The binder covers a surface of peptidyl-tRNA hydrolase formed by several helices and the loops beside them, where nonpolar side chains lie among polar and charged ones. The structures and the direction of every binding change are computed predictions, unconfirmed by measurement.

Target sequence: MVLVVRSDIPMGKGKTASQCAHAAVECYRQAVDNKKYQQLYETWLLQGQPKIVLRVADEEHLMSLARNARNAGLIIAIIKDAGRTQLVPGTVSALGIGPGPKEIIDELTNNLRLL

Starting design, a helical minibinder of 81 residues: NIAEENLQKLVNALEDASKRRRKFVKKMGKKAMSKVKKATLKTAKKKGIDLSDPEGIIKGFFVLREILNEAVRKYEEAAAQ

The two are predicted to dock like this:
């Protein structure tokens, strides 16, 4: 599982952590709710639920990554801000990808830096 | 059909993820990509991979990546001569 935040918006550590947590919970909820993904999330669970937080430059790069992950058959979660920060309500702030095969996620995210 | 649509989605994801793949597609064009897609479908059929299913799409990603990466390597070798 990879969690992606934008580096072009100012989010405090607490907000960043909560948005990443939201993305992870939503990804897991989708995986549990769909029998077609059961083997993918069970493999991730057996591996110890690995999560990596990455950054992208802006919303365009975040949405492009989301599209590529969806096209590869991965679960994605797009997290929008509810307007409780200085951000405009509905601002895309975080992306969750997976759970899924590490090699596919790495292929799509190999050029991204850690948060 | 659904399998062909999903194969095209896999192509888009792999192409967008790599400058090398984007350059290959730009230079070699639709004919080369048609060959890569046909080879992918043939291999998926032999392996019993169902590209209309999420698990099958995941397996198909690995099949396509291998075939596409080989095509890219051959193009780059020819271009370097």
């Amino acid at each position: 599982m990879v969690l992606v935040v934008r580096s072009d918006i100012p989010m405090g550590k607490g907000k960043t952590a909560s948005q990443c947590a939201h993305a992870a919970v939503e990804c897991y909820r989708q995986a549990v709710d769909n029998k077609k993904y059961q083997q993918l999330y069970e493999t991730w669970l057996l591996q110890g639920q690995p999560k990596i937080v990455l950054r992208v430059a802006d919303e365009e790069h975040l949405m492009s990554l989301a599209r590529n992950a969806r096209n590869a058959g991965l679960i994605i979660a797009i997290i929008k801000d509810a307007g409780r920060t200085q951000l405009v309500p509905g601002t895309v702030s975080a992306l969750g990808i997976g759970p899924g095969p590490k090699e596919i996620i790495d292929e799509l995210t190999n050029n991204l830096r850690l948060l | 059909n659904i399998a062909e649509e999903n194969l095209q989605k896999l192509v888009n994801a792999l192409e967008d993820a790599s400058k090398r793949r984007r350059k290959f597609v730009k230079k070699m064009g639709k004919k080369a990509m048609s060959k890569v897609k046909k080879a992918t479908l043939k291999t998926a059929k032999k392996k019993g991979i169902d590209l209309s299913d999420p698990e099958g799409i995941i397996k198909g990603f690995f099949v396509l990546r291998e075939i596409l990466n080989e095509a890219v390597r051959k193009y780059e070798e020819a271009a370097a001569q």

Binder helix 1 runs past target S64, N68, N71 and A72, while helix 4 faces target G73, P101, E103, I104 and E107. Each round makes substitutions in the parent, the best design so far, and is compared with it.

## Round 1: I57W

What I57W does is sharply reduce predicted binding. Binder I57, in helix 4, only grazes target N71, A72 and G73. The variant cannot be placed reliably on the target, so a lack of room for tryptophan is only a guess. The parent stays.

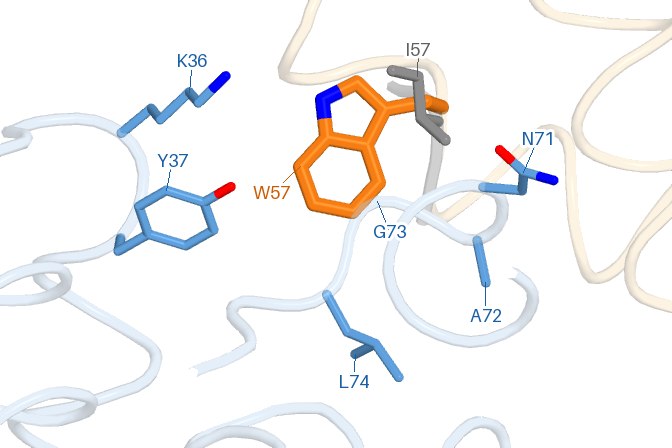
I57W near target N71, A72 and G73, with the old side chain gray, the new one orange and target residues blue. The close-ups each come from a single predicted structure, whose polar contacts are dashed; only those that persist from model to model count as bonds in the text.

## Round 2: I58M

With I58M, the modelled association improves greatly. In helix 4, isoleucine rests against target G73, P101 and I104. Methionine keeps these and also reaches Y37, L40 and L74, probably because its longer, flexible chain fits further into this nonpolar patch. The variant becomes the parent.

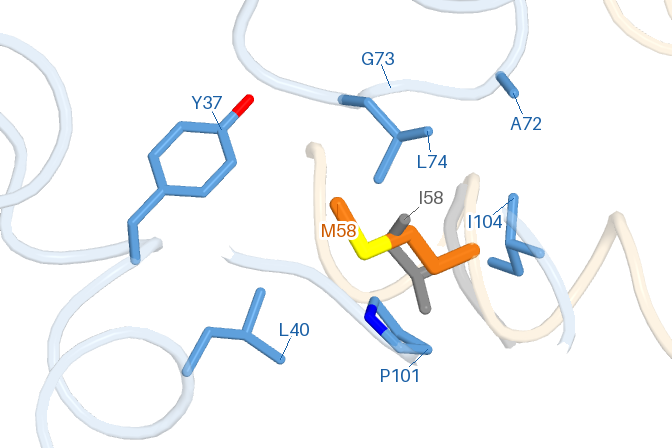
I58M among target Y37, L40, G73, L74, P101 and I104.

## Round 3: A17S+F62L

After A17S+F62L, predicted affinity is higher. Binder S17, in helix 1, keeps alanine's contact with target L108 and adds a hydrogen bond to E107. In helix 4, L62 touches target I104 but gives up phenylalanine's contact with E103. Binder F61 gains target L108, while M58 loses target L74. Either substitution could supply the benefit, and both carry forward.

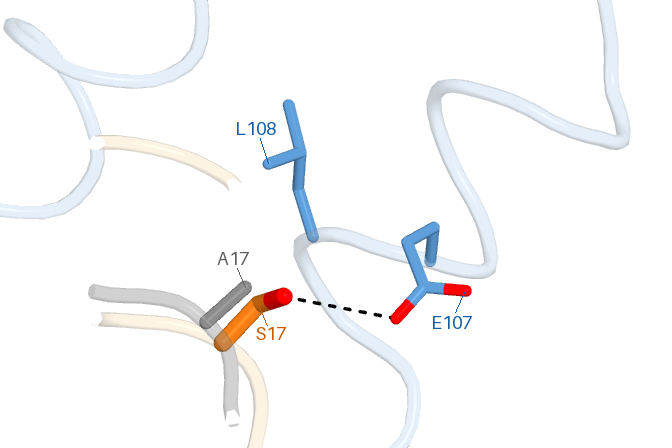
A17S beside target E107 and L108.

## Round 4: D16L+D53E

What D16L+D53E does is weaken computed binding severely. Leucine in helix 1 cannot make the hydrogen bond that D16 forms with target N68. In the binder's loop, E53 retains the salt bridge to target K36 but no longer packs against it. Either loss may matter, and the parent stays.

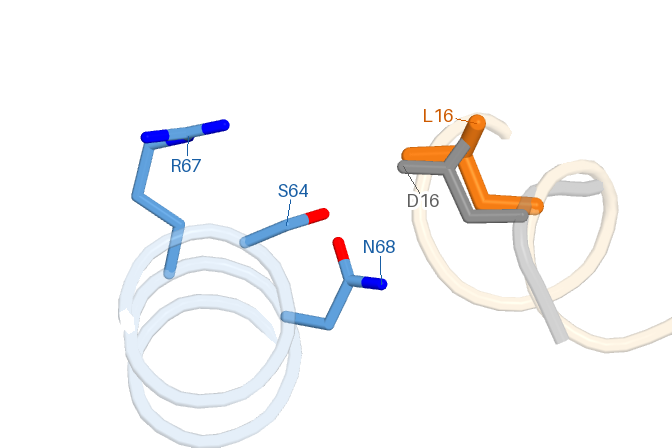
D16L near target S64, R67 and N68.

## Round 5: A13S+L62H

With A13S+L62H, the predicted association deteriorates greatly. Binder S13, in helix 1, lies against target N68 as alanine does and adds a hydrogen bond to its backbone. The more polar H62 only brushes target I104, which leucine packs against. Binder S17 also loses its bond to target E107, and R65 its salt bridge to target E103. These losses plausibly outweigh the gains, and the pair is dropped.

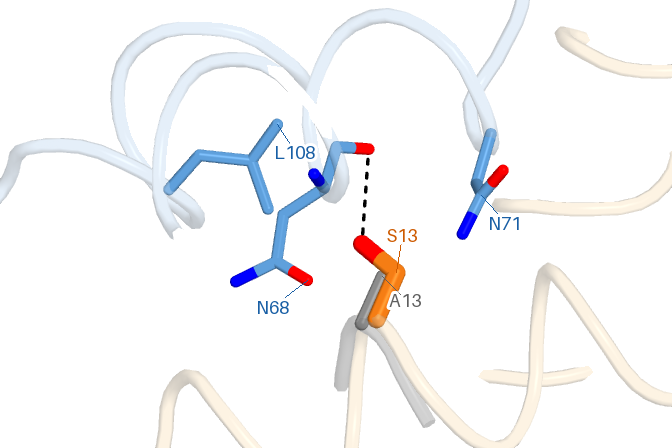
A13S near target N68, N71 and L108.

## Round 6: L10I

After L10I, expected affinity is about the same. Both side chains make only glancing contact from helix 1, leucine with target N71 and A72, isoleucine with N71. Binder I57 gains packing on target G73, while S17 loses its bond to target E107. The parent keeps L10.

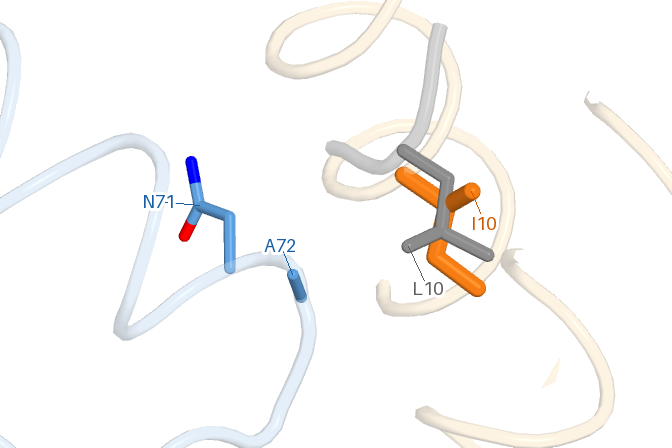
L10I beside target N71 and A72.

## Round 7: D16E

D16E leaves predicted binding basically as it was. The longer glutamate preserves the hydrogen bond to target N68, adds another to S64 and forms a salt bridge with R67. The contacts do not explain why this brings no gain. The parent keeps D16.

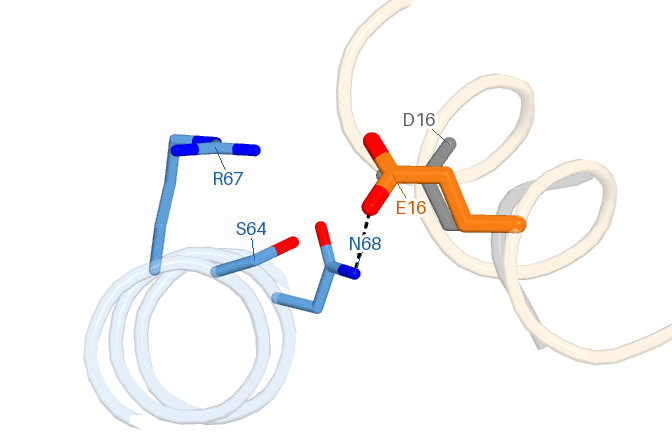
D16E with target S64, R67 and N68.

## Round 8: E55I

With E55I, the computed association improves. Binder E55, in helix 4, has no lasting target contact, whereas isoleucine settles against target K36 and Y37. A nonpolar side chain probably suits the lysine's hydrocarbon stem and the tyrosine ring. Binder M58 regains target L74, although P54 loses target K36. This is the new parent.

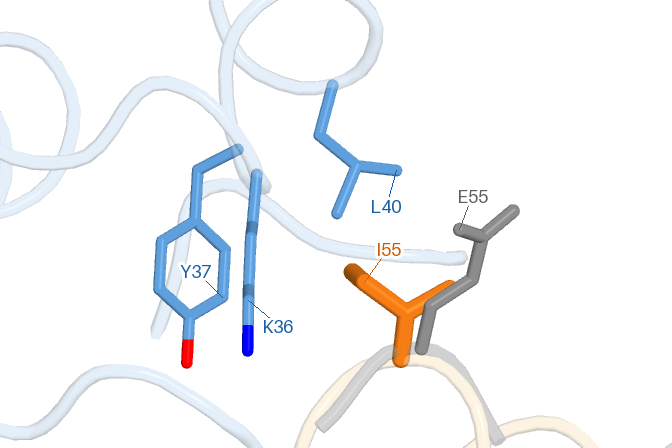
E55I near target K36, Y37 and L40.

## Round 9: D53E+F61N

After D53E+F61N, predicted affinity is much lower. Binder F61, in helix 4, spans target A72, I104, E107 and L108. Asparagine hydrogen-bonds to the A72 backbone but packs only against I104. Binder E53 again keeps just its salt bridge to target K36, and helix 1 loses contacts with target N68 and E107. Removing the ring is a likely cause, though it is not isolated here. The parent stays.

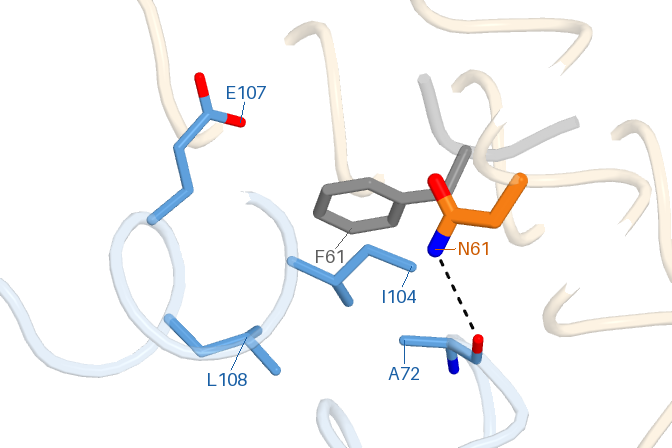
F61N among target A72, I104, E107 and L108.

## Round 10: M58A+R65K

What M58A+R65K does is reduce modelled binding. Alanine is too short for the patch methionine covers and merely skims target A72 and I104. Further along helix 4, R65 forms salt bridges with target E103 and E107, while lysine holds only E107. Both losses may contribute, and neither substitution is kept.

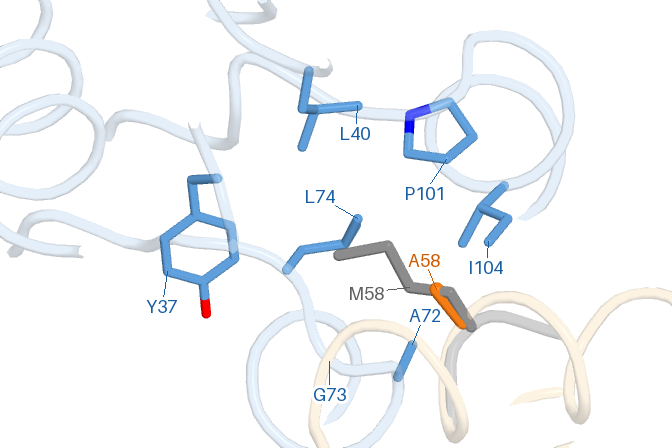
M58A with target Y37, L40, A72, L74, P101 and I104.

## Round 11: F61Y

With F61Y, the association is predicted to deteriorate. Tyrosine keeps the ring's contacts with target A72, I104 and E107 but loses L108. Its hydroxyl may be hard to accommodate at this largely nonpolar site, shifting the ring. The parent keeps F61.

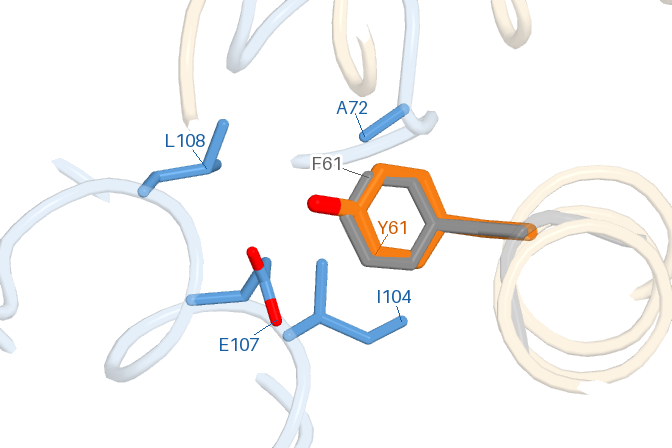
F61Y beside target A72, I104, E107 and L108.

## Round 12: M33V

After M33V, computed affinity is essentially unchanged. Neither side chain makes persistent contact with the target from this helix 3 position, which fits the result. The parent stays.

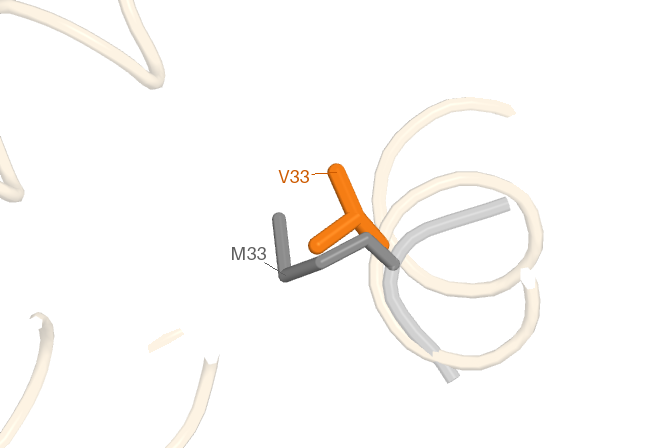
M33V, with no target residue close enough to draw.

## Round 13: L14N+F61M

L14N+F61M cuts predicted binding sharply. In helix 1, N14 trades leucine's packing against target E107 for a hydrogen bond, while binder S17 loses its own bond to that residue. Binder M61 retains target E107 and L108 but loses A72 and I104. Reduced nonpolar contact at either position could be responsible, and the pair is dropped.

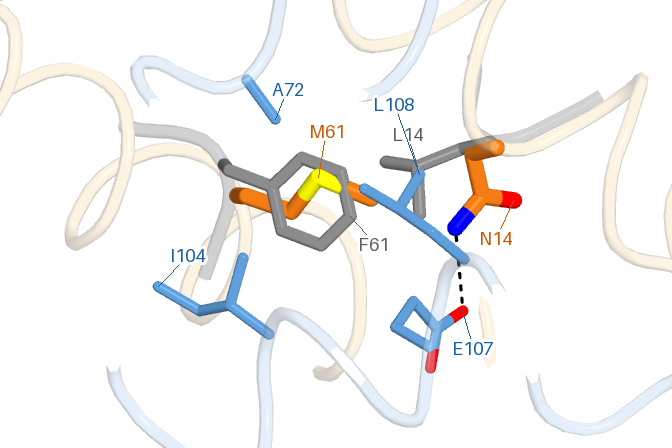
L14N and F61M near target A72, I104, E107 and L108.

## Round 14: M58E+F61K

With M58E+F61K, the modelled association deteriorates severely. No reliable bound arrangement emerges, so the new contacts are unknown. In the parent, these positions cover target residues including L40, L74, I104 and L108, where burying charges would probably be costly. The parent stays.

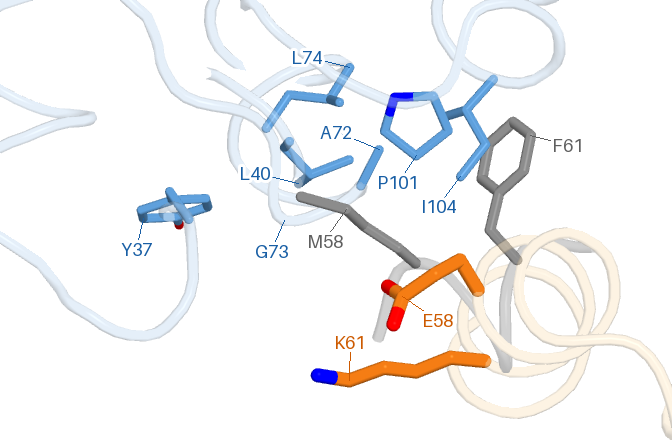
M58E and F61K with target Y37, L40, L74, I104, E107 and L108.

## Round 15: D53K+I57V

After D53K+I57V, expected affinity is lower. Binder K53 replaces the salt bridge to target K36 with a nearby like charge. The shorter V57 keeps isoleucine's contact with target A72 but loses G73. Repulsion and reduced packing are both plausible causes, and neither substitution carries forward.

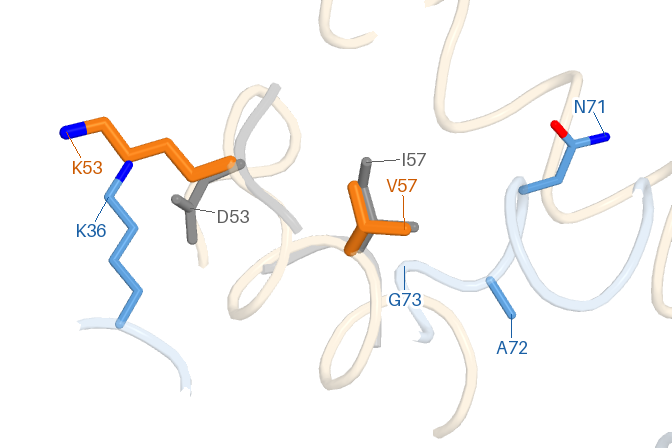
D53K and I57V near target K36, A72 and G73.

## Round 16: L10I+A44L

What L10I+A44L does is leave predicted binding about where it was. Binder L10 rests on target A72 in this parent, while isoleucine only grazes N71. Position 44, in helix 3, has no stable target contact before or after. As in round 6, binder S17 loses its bond to target E107 without evident cost, suggesting that the bond is dispensable. The parent stays.

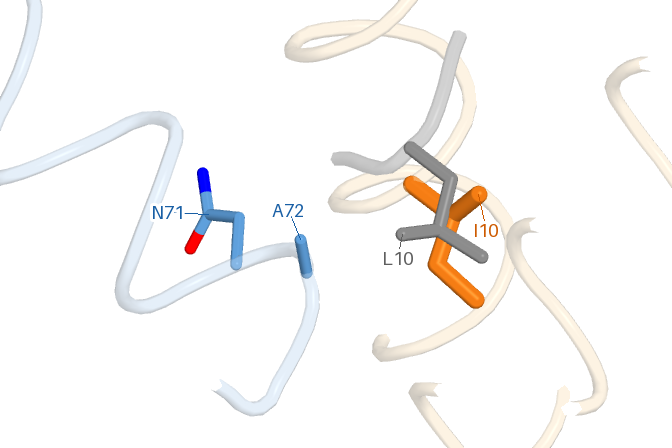
L10I near target N71 and A72.

## Final design

The best design carries A17S+E55I+I58M+F62L and is predicted to bind far better than the start.

Final sequence: NIAEENLQKLVNALEDSSKRRRKFVKKMGKKAMSKVKKATLKTAKKKGIDLSDPIGIMKGFLVLREILNEAVRKYEEAAAQ

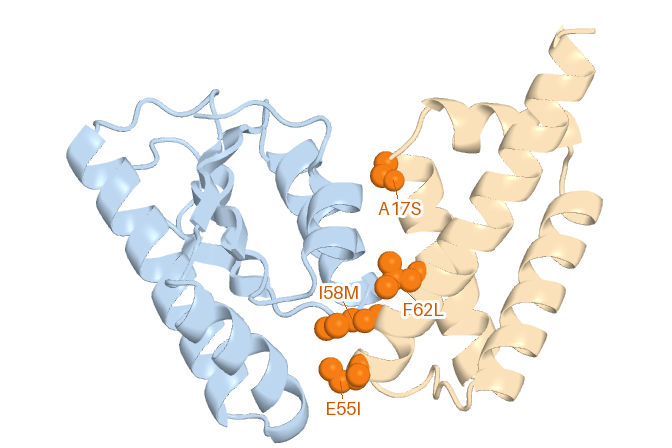
The final complex, with the target pale blue, the binder pale orange and side chains that differ from the start as orange spheres.

The predictions favor a nonpolar face on binder helix 4. Methionine at 58, the clearest single gain, reaches across target Y37, L40, L74, P101 and I104. Phenylalanine at 61 covers target A72, I104 and L108, and isoleucine at 55 extends the packing to target K36 and Y37. Binder I57 and L62 complete this face, although L62 shows a benefit only as tested together with S17.

Around that face, the favored designs match polar partners: binder D53 with target K36, binder R21 and R65 with target E107, R65 also with target E103, and aspartate or glutamate at binder 16 with target N68. Binder positions 10, 33 and 44 tolerate the substitutions tried.

The predictions argue against tryptophan at binder 57 and even an added hydroxyl on the ring at 61. Less certainly, because the evidence comes from paired substitutions, they disfavor small or charged residues at 58, loss of the ring at 61, polar replacements at 14 and 62, leucine at 16, and a positive charge facing target K36.